The target is an ABM domain-containing protein from Bacillales: MANTEQIIIVARFTLKPNMKEKFMQLLVPLFDRMSQEATFVNAIVHEDIDNPDDVVFYEIWNCSKETWLAEEATKPYRETPNQQAASIMIGRTMNWLVSTGEWGSNLTAGKRH

The starting binder is a nanobody (VHH): EVQLVESGGGLVKPGGSLRLSCAASGFTSSIDFMAWFRQAPGKEREFVSAIVKSGYTSYVDSVKGRFTISRDNAKNSLYLQMNSLRAEDTAVYYCAALTLRLSPFGYPDYWGQGTLVTVSS

In silico complex, binder last:
Amino acid sequence: MANTEQIIIVARFTLKPNMKEKFMQLLVPLFDRMSQEATFVNAIVHEDIDNPDDVVFYEIWNCSKETWLAEEATKPYRETPNQQAASIMIGRTMNWLVSTGEWGSNLTAGKRH
Amino acid sequence: EVQLVESGGGLVKPGGSLRLSCAASGFTSSIDFMAWFRQAPGKEREFVSAIVKSGYTSYVDSVKGRFTISRDNAKNSLYLQMNSLRAEDTAVYYCAALTLRLSPFGYPDYWGQGTLVTVSS
Repeated sequence: MANTEQIIIVARFTLKPNMKEKFMQLLVPLFDRMSQEATFVNAIVHEDIDNPDDVVFYEIWNCSKETWLAEEATKPYRETPNQQAASIMIGRTMNWLVSTGEWGSNLTAGKRH
Repeated sequence: EVQLVESGGGLVKPGGSLRLSCAASGFTSSIDFMAWFRQAPGKEREFVSAIVKSGYTSYVDSVKGRFTISRDNAKNSLYLQMNSLRAEDTAVYYCAALTLRLSPFGYPDYWGQGTLVTVSS
């Protein structure tokens, strides 16, 4: 049965100077593990053109915000990445979104095939 | 100073009940969720139950129907009613809290020191 609820998470991380490579390295095992979750749809990691020490995530999950907080946020694979990120970031903002419309084609999937 | 203090652990026979409490103090921002985790001897710490600020709850499958999580927002307290206890429920039970402002990727950023629950005949 497919989930009928879908959320988008947009998170902006502001890093200490010259920490982007270290941040990207800690993300690999986190995102590899996240991608195995049944409700995970995708995650796209972005660099900010005007803010070189910022990294932005766009994540799609087939669950509600409440389910994500109660069930996904509690999974142990997040513990080590949280600890590592705390030492290299200055701040983070996070937005929880629900899509109300979509125009155009798949952005990243079209580029691959 | 943020503190989470658990109480209510003890020795109980299989089939018995216990009620765990967690008093939270010193929080200056919204707590996005509170949760119970447990760690049995020789095992990794595992999730038991969570309650989100809105009142939404979740449980690990092994405790569904036996454990009930609740929260008293006025007292800033978290509870776990544990019924029909089994030997495999023996563990140190930890209260945990998440404030999304401080946690980069999710995962509780505040933890109590734990309270021991022993289920033995």

The site is largely helical. The binder's CDR2 lies against target residues Glu66 to Glu71, while its framework meets target Thr74 and Glu79. From CDR3, Phe105 reaches into a hydrophobic pocket that includes target Phe13, Phe23, Leu27, Leu30 and Phe57. Numbering is sequential along each chain and follows no antibody scheme.

All structures and binding changes here are computed predictions, not measurements. Each trial applies swaps to the running best, initially the starting binder.

## Trial 1

F33Y, G106K and Y107W alter binder Phe33, which touches target Leu69, Ala73 and Thr74; Gly106, whose backbone hydrogen-bonds to target Asn82; and Tyr107, which lies along the target's Ala73 to Glu79 stretch. In this binder, the swaps are predicted to reduce binding sharply. No reliable pose emerges, so the contacts cannot explain why.

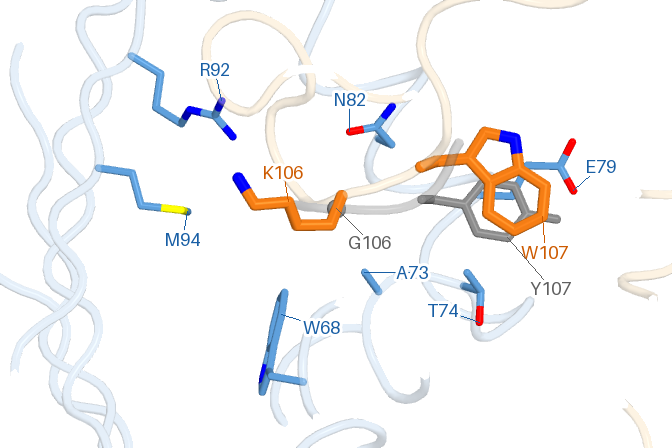
Y107W and G106K, with old side chains gray, new ones orange, and target residues including Trp68, Thr74 and Asn82 blue. Here and below, any dashes link polar atoms that lie close in one sampled model; the text goes by what most predictions agree on, which may be fewer bonds.

## Trial 2

Y56S, S58N, F105V and G106N change binder Tyr56 and Ser58, which hydrogen-bond to target Thr67 and Ala70 respectively, along with pocket-filling Phe105 and neighboring Gly106. In this variant, predicted recognition of the target is far poorer than in the running best. The binder sits differently, with Val105 against target Ala73 and the other new residues making no lasting contact. Valine is probably too small for the pocket, though its effect is not isolated.

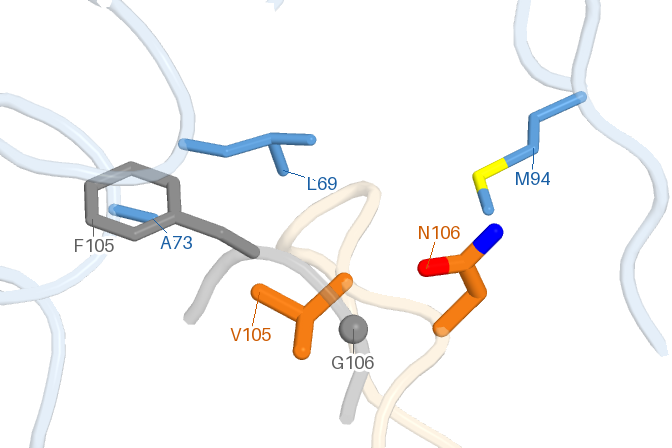
F105V and G106N near target Leu69, Ala73 and Met94, with the old binder laid onto the new pose.

## Trial 3

A50W and Y56Q replace binder Ala50 and Tyr56, both resting on target Ala70. The model says the pair greatly weakens the interface. It finds no convincing placement; tryptophan may be too bulky for the space alanine occupies.

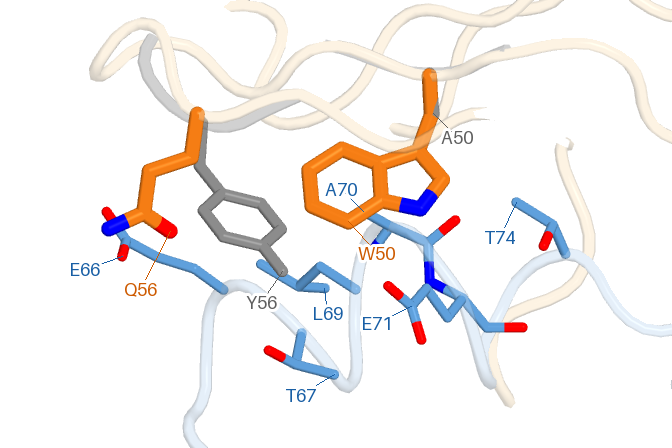
Y56Q and A50W, laid onto the earlier pose, near target Glu66, Thr67 and Ala70.

## Trial 4

V52L, Y56F and F105N change binder Val52 and Tyr56, both against target Glu66 and Ala70, and Phe105 in the pocket. Their predicted effect on binding, judged against the running best, is a large reduction. The pose is uncertain, but polar asparagine would plausibly suit the oily pocket poorly.

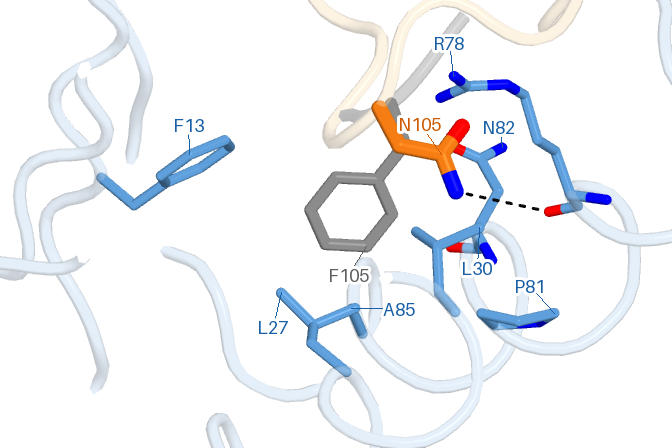
F105N among target Phe13, Leu27, Leu30 and Asn82.

## Trial 5

V52R, L98N, P104H and G106Y revisit binder Val52 and Gly106. They also alter Leu98, which grazes target Leu69 and Ala73, and Pro104, which meets target Asn82, Ala85 and Met89. In this binder, the swaps are expected to reduce binding severely. Without a dependable structure, the cause stays open.

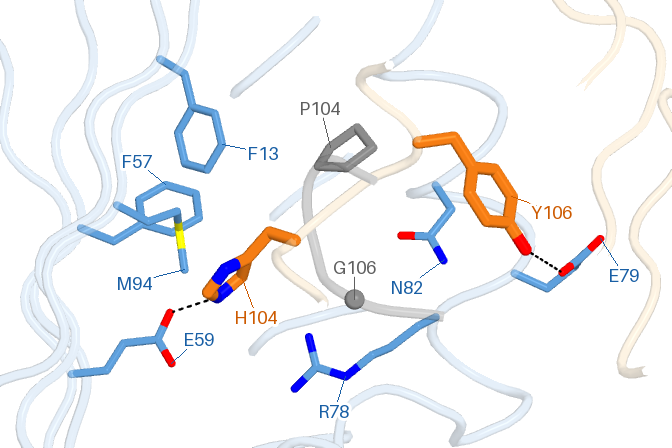
P104H and G106Y near target Phe13, Phe57, Asn82 and Met94.

## Trial 6

R101S and G106I replace binder Arg101, which only brushes target Arg92, and Gly106, which offers target Asn82 a backbone hydrogen bond. In this variant, predicted recognition is improved over the running best, and both swaps carry forward.

Ile106 keeps that bond and adds contact with target Trp68, Ala73, Met94 and Trp96, while Ser101 remains peripheral. Covering this hydrophobic patch is the likely gain, although the swaps are not tested separately. It comes despite binder Tyr107 losing its backbone bond to target Ala73.

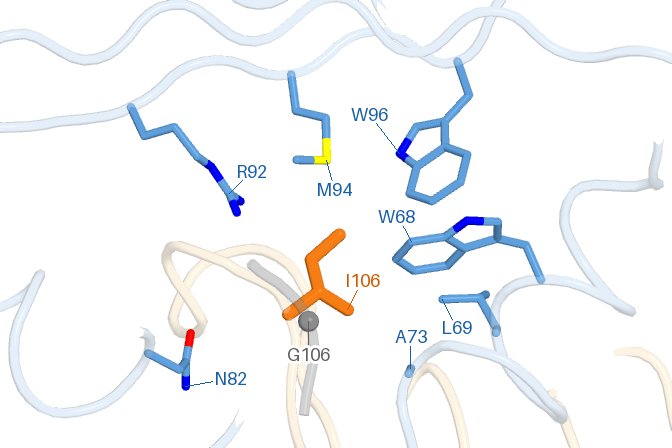
G106I beside target Trp68, Ala73, Met94 and Trp96.

## Trial 7

S101D, I106T and P108M change binder Ser101, the patch-covering Ile106, and Pro108, which skims target Ala73. The model says they weaken the interface substantially. No pose is trustworthy, though threonine may be too small and polar for the patch.

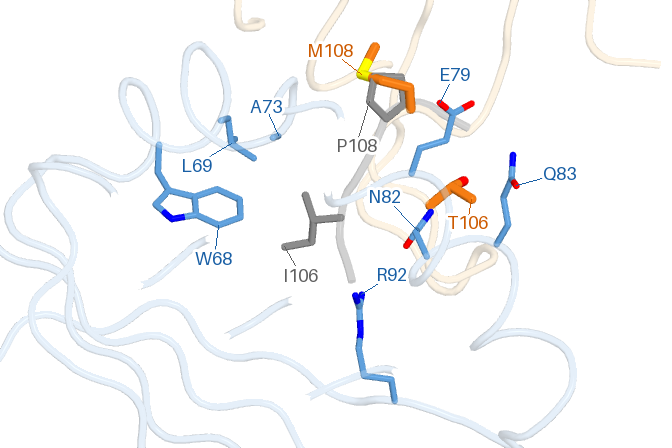
I106T and P108M, laid onto the earlier pose, near target Trp68, Ala73 and Asn82.

## Trial 8

Y56K, S58M, P104Q and P108I alter binder Tyr56 and Ser58 beside target Ala70, Pro104 against target Ala85, Ala86 and Met89, and peripheral Pro108. The computed effect on binding is a large reduction. The binder has no clear placement; losing both prolines might loosen CDR3.

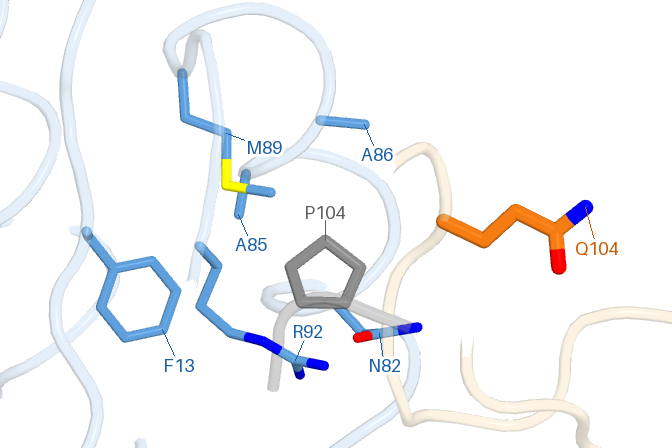
P104Q, laid onto the earlier pose, near target Ala85, Ala86 and Met89.

## Trial 9

S58Y and I106W enlarge binder Ser58, hydrogen-bonded to the backbone of target Ala70, and Ile106 on the hydrophobic patch. In this binder, the pair is predicted to reduce binding greatly. Tyr58 touches target Ala70 and Glu71 but lacks the bond. Trp106 reaches target Ile9, Ala11 and Arg92 while giving up Ala73 and Trp96, suggesting that extra reach does not make up for a poorer fit.

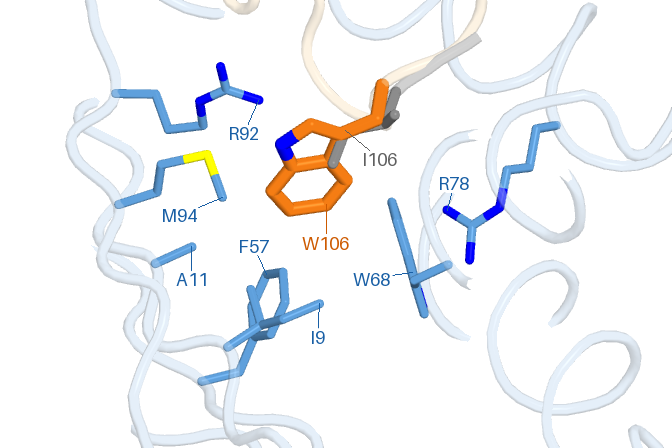
I106W among target Ile9, Ala11, Trp68 and Met94.

## Trial 10

S54Y and P104H replace binder Ser54, hydrogen-bonded to target Glu66, and Pro104, whose backbone bonds to target Arg92. In this variant, modelled recognition is far poorer than in the running best. Both bonds vanish: Tyr54 merely grazes target Glu66, and His104 retains only target Ala86. Binder Ser58 and Ser103 also lose hydrogen bonds, so the larger rings may disturb the wider fit.

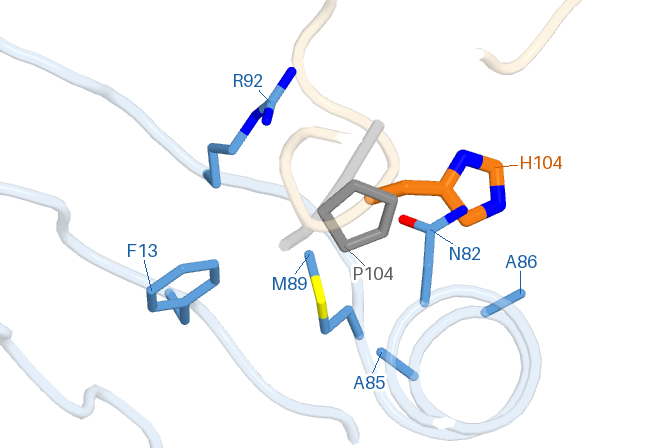
P104H near target Ala85, Ala86, Met89 and Arg92.

## Trial 11

S54R and Y107H change binder Ser54 at target Glu66 and Tyr107, which rests on target Thr74, Lys75, Arg78, Glu79 and Asn82. The model says the pair weakens the interface markedly. Arg54 forms no salt bridge with target Glu66. His107 gains hydrogen bonds to the backbone of target Ala73 and Lys75, apparently too little to offset those lost at binder positions 54 and 58.

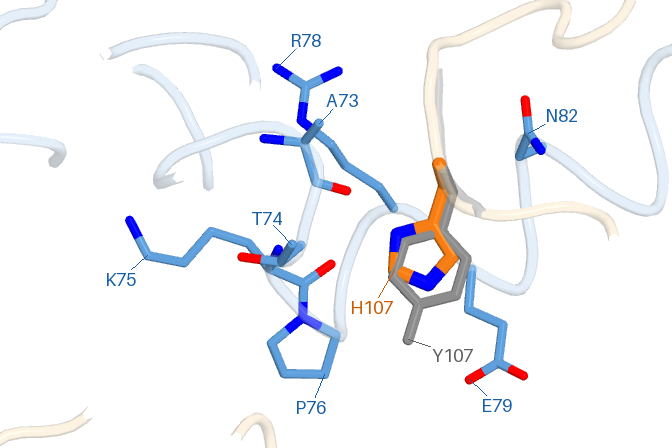
Y107H beside target Ala73, Thr74, Lys75 and Glu79.

## Trial 12

S54T, L100Y, S101T and P108D alter binder Ser54, peripheral Ser101 and Pro108, and Leu100, which nestles against target Leu69 and Trp96. Their predicted effect on binding is a large reduction. The model settles on no firm pose, leaving the responsible swap unknown.

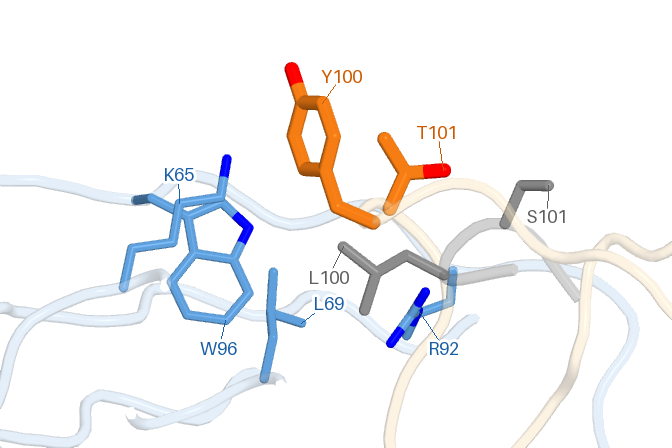
L100Y and S101T near target Lys65, Leu69, Arg92 and Trp96.

## Trial 13

V52A, S101G and Y107F trim binder Val52, which touches target Glu66, Leu69 and Ala70, Ser101 near target Arg92, and Tyr107 by target Thr74. In this binder, the swaps are expected to reduce binding steeply. Phe107 keeps the tyrosine's contacts and Gly101 stays marginal, but Ala52 loses its hold and Ser58 its bond to target Ala70. A looser CDR2 is a plausible cause.

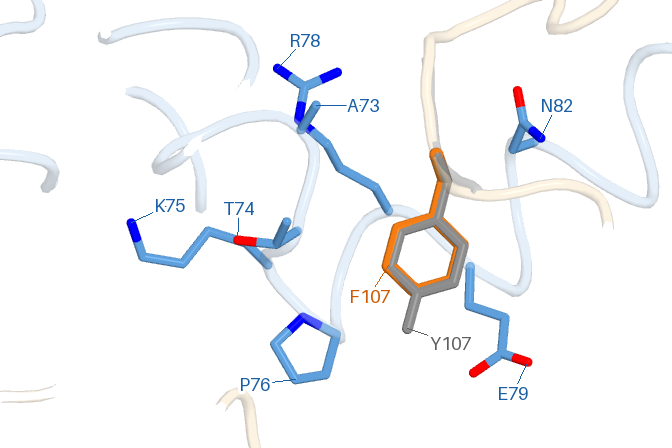
Y107F beside target Thr74, Lys75, Arg78 and Glu79.

## Trial 14

S54G and S58G remove the binder hydroxyls that bond to target Glu66 and Ala70. In this variant, predicted recognition is poorer than in the running best. Neither glycine keeps a stable contact, and binder Leu100 parts from target Leu69. The lost bonds or added flexibility could be responsible.

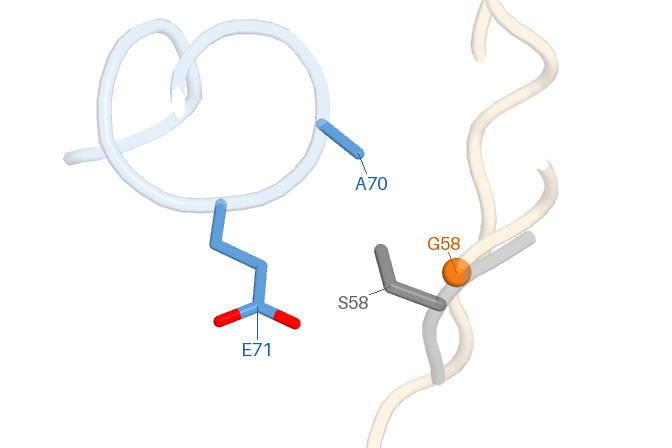
S58G beside target Ala70 and Glu71.

## Trial 15

I106A and P108L change binder Ile106 on the hydrophobic patch and Pro108 near target Ala73. The model says they greatly weaken the interface. No reliable pose results, but alanine would presumably leave much of the patch uncovered.

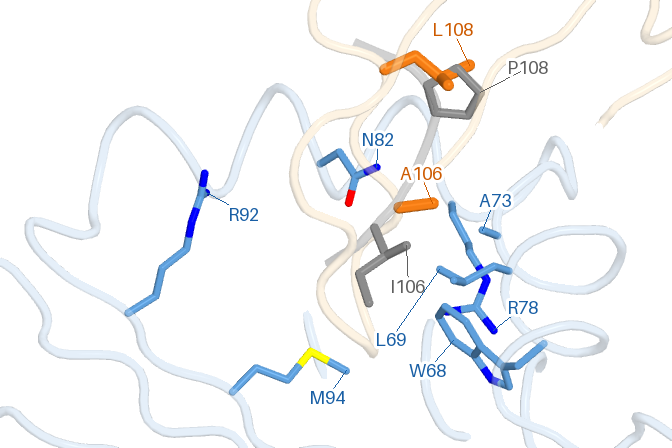
I106A and P108L near target Trp68, Ala73 and Met94.

## Trial 16

F33V, L100F, S101E and I106G alter binder Phe33 and Leu100, both touching target Leu69, along with peripheral Ser101 and the patch-covering Ile106. Their predicted effect on binding, judged against the running best, is an improvement, and all four carry forward.

Gly106 leaves the patch, but Phe100 now reaches target Trp68 and Met94 as well as Leu69 and Trp96, so its ring may stand in for the isoleucine. Val33 keeps only target Leu69, and Glu101 has no persistent partner. Binder Pro104 and Phe105 also gain contacts, and no single swap can take the credit.

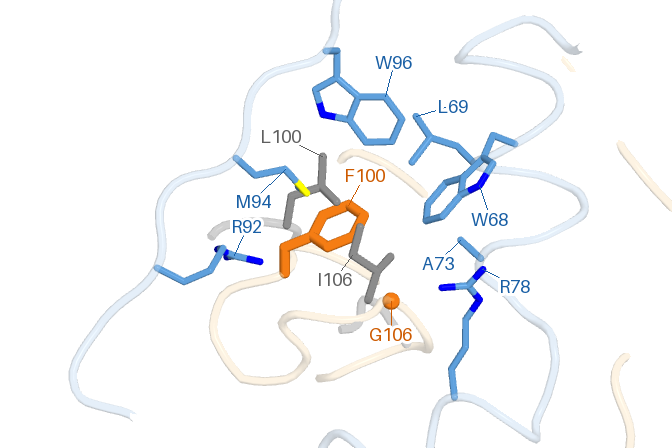
I106G and L100F beside target Trp68, Leu69, Met94 and Trp96.

## Trial 17

V33D, T99D and Y107F change binder Val33 on target Leu69, Thr99, which has no regular target contact, and Tyr107 along target Ala73 to Glu79. In this binder, the swaps are predicted to reduce binding sharply. Asp33 and Phe107 preserve the old contacts and Asp99 adds none, while binder Ser58 loses its bond to target Ala70. Placing a charge against the target's leucine may also be costly.

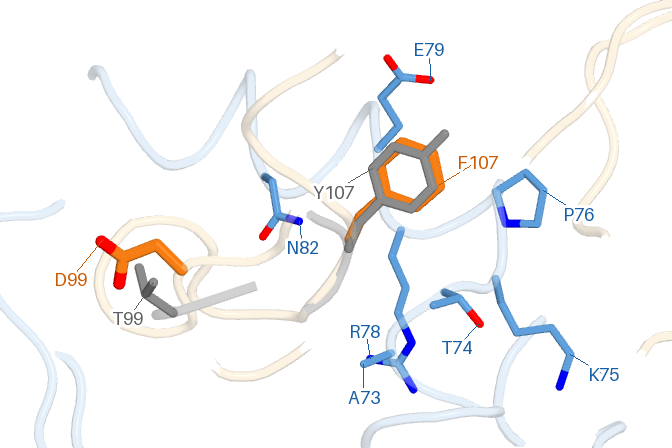
Y107F and T99D, with target Ala73, Thr74, Pro76 and Glu79.

## Trial 18

Y56V, F100L and G106I replace binder Tyr56, now hydrogen-bonded to target Thr67 and Glu71, Phe100 on the patch, and Gly106 at target Asn82. In this variant, predicted recognition is improved over the running best, and the swaps are kept.

Ile106 covers the patch again, with backbone bonds to target Arg78 and Asn82, while Leu100 holds target Leu69 and Trp96. Binder Ser103 regains its hydrogen bonds. Val56 touches only target Glu66, so the tyrosine's bonds appear dispensable here, perhaps because CDR3 fits better.

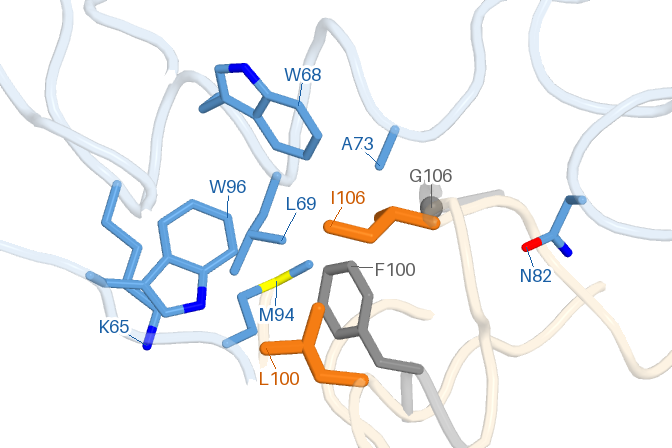
G106I and F100L beside target Trp68, Ala73, Met94 and Trp96.

## The final design

The overall best comes from trial 18 and carries F33V, Y56V, R101E and G106I relative to the start. It is predicted to bind far better than the starting binder, with a confidently modelled interface.

Its sequence is: EVQLVESGGGLVKPGGSLRLSCAASGFTSSIDVMAWFRQAPGKEREFVSAIVKSGVTSYVDSVKGRFTISRDNAKNSLYLQMNSLRAEDTAVYYCAALTLELSPFIYPDYWGQGTLVTVSS

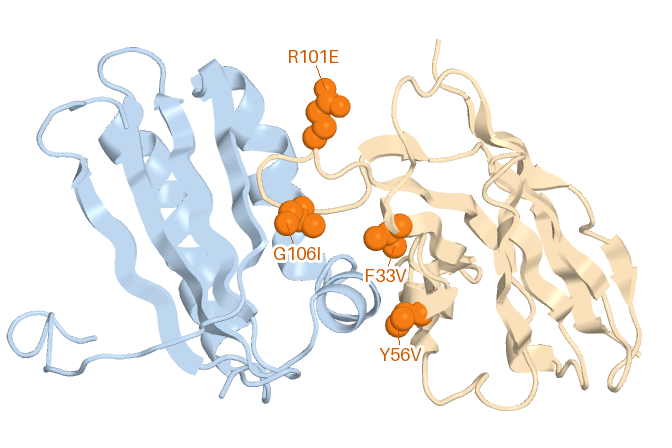
The final complex, with the target pale blue, the binder pale orange, and side chains that differ from the start as orange spheres.

## What this target wants

The predictions favor a hydrophobic CDR3 held by backbone hydrogen bonds to target Arg78, Asn82 and Arg92. Binder Phe105 fills the pocket, Pro104 sits beside it, and Tyr107 lies along the target's Thr74 to Glu79 stretch. They also favor covering target Trp68, Met94 and Trp96, either with binder Ile106 and Leu100, as in the best design, or with Phe100 alongside Gly106.

Around this core, the favored binder has compact nonpolar side chains at 33 and 52 against target Leu69, and a small hydroxyl at 58 for the backbone of target Ala70. Position 56 accepts valine or tyrosine, and 101 makes little contact. Framework Phe37 and Phe47 meet target Thr74, and Arg45 pairs with target Glu79, though no trial tests them.

The predictions disfavor variants that shrink binder Phe105, replace Pro104 or Pro108, put charge or polarity against hydrophobic surfaces, or add bulk at 50, 54 or 58. Because every trial combines swaps, these preferences remain inferences.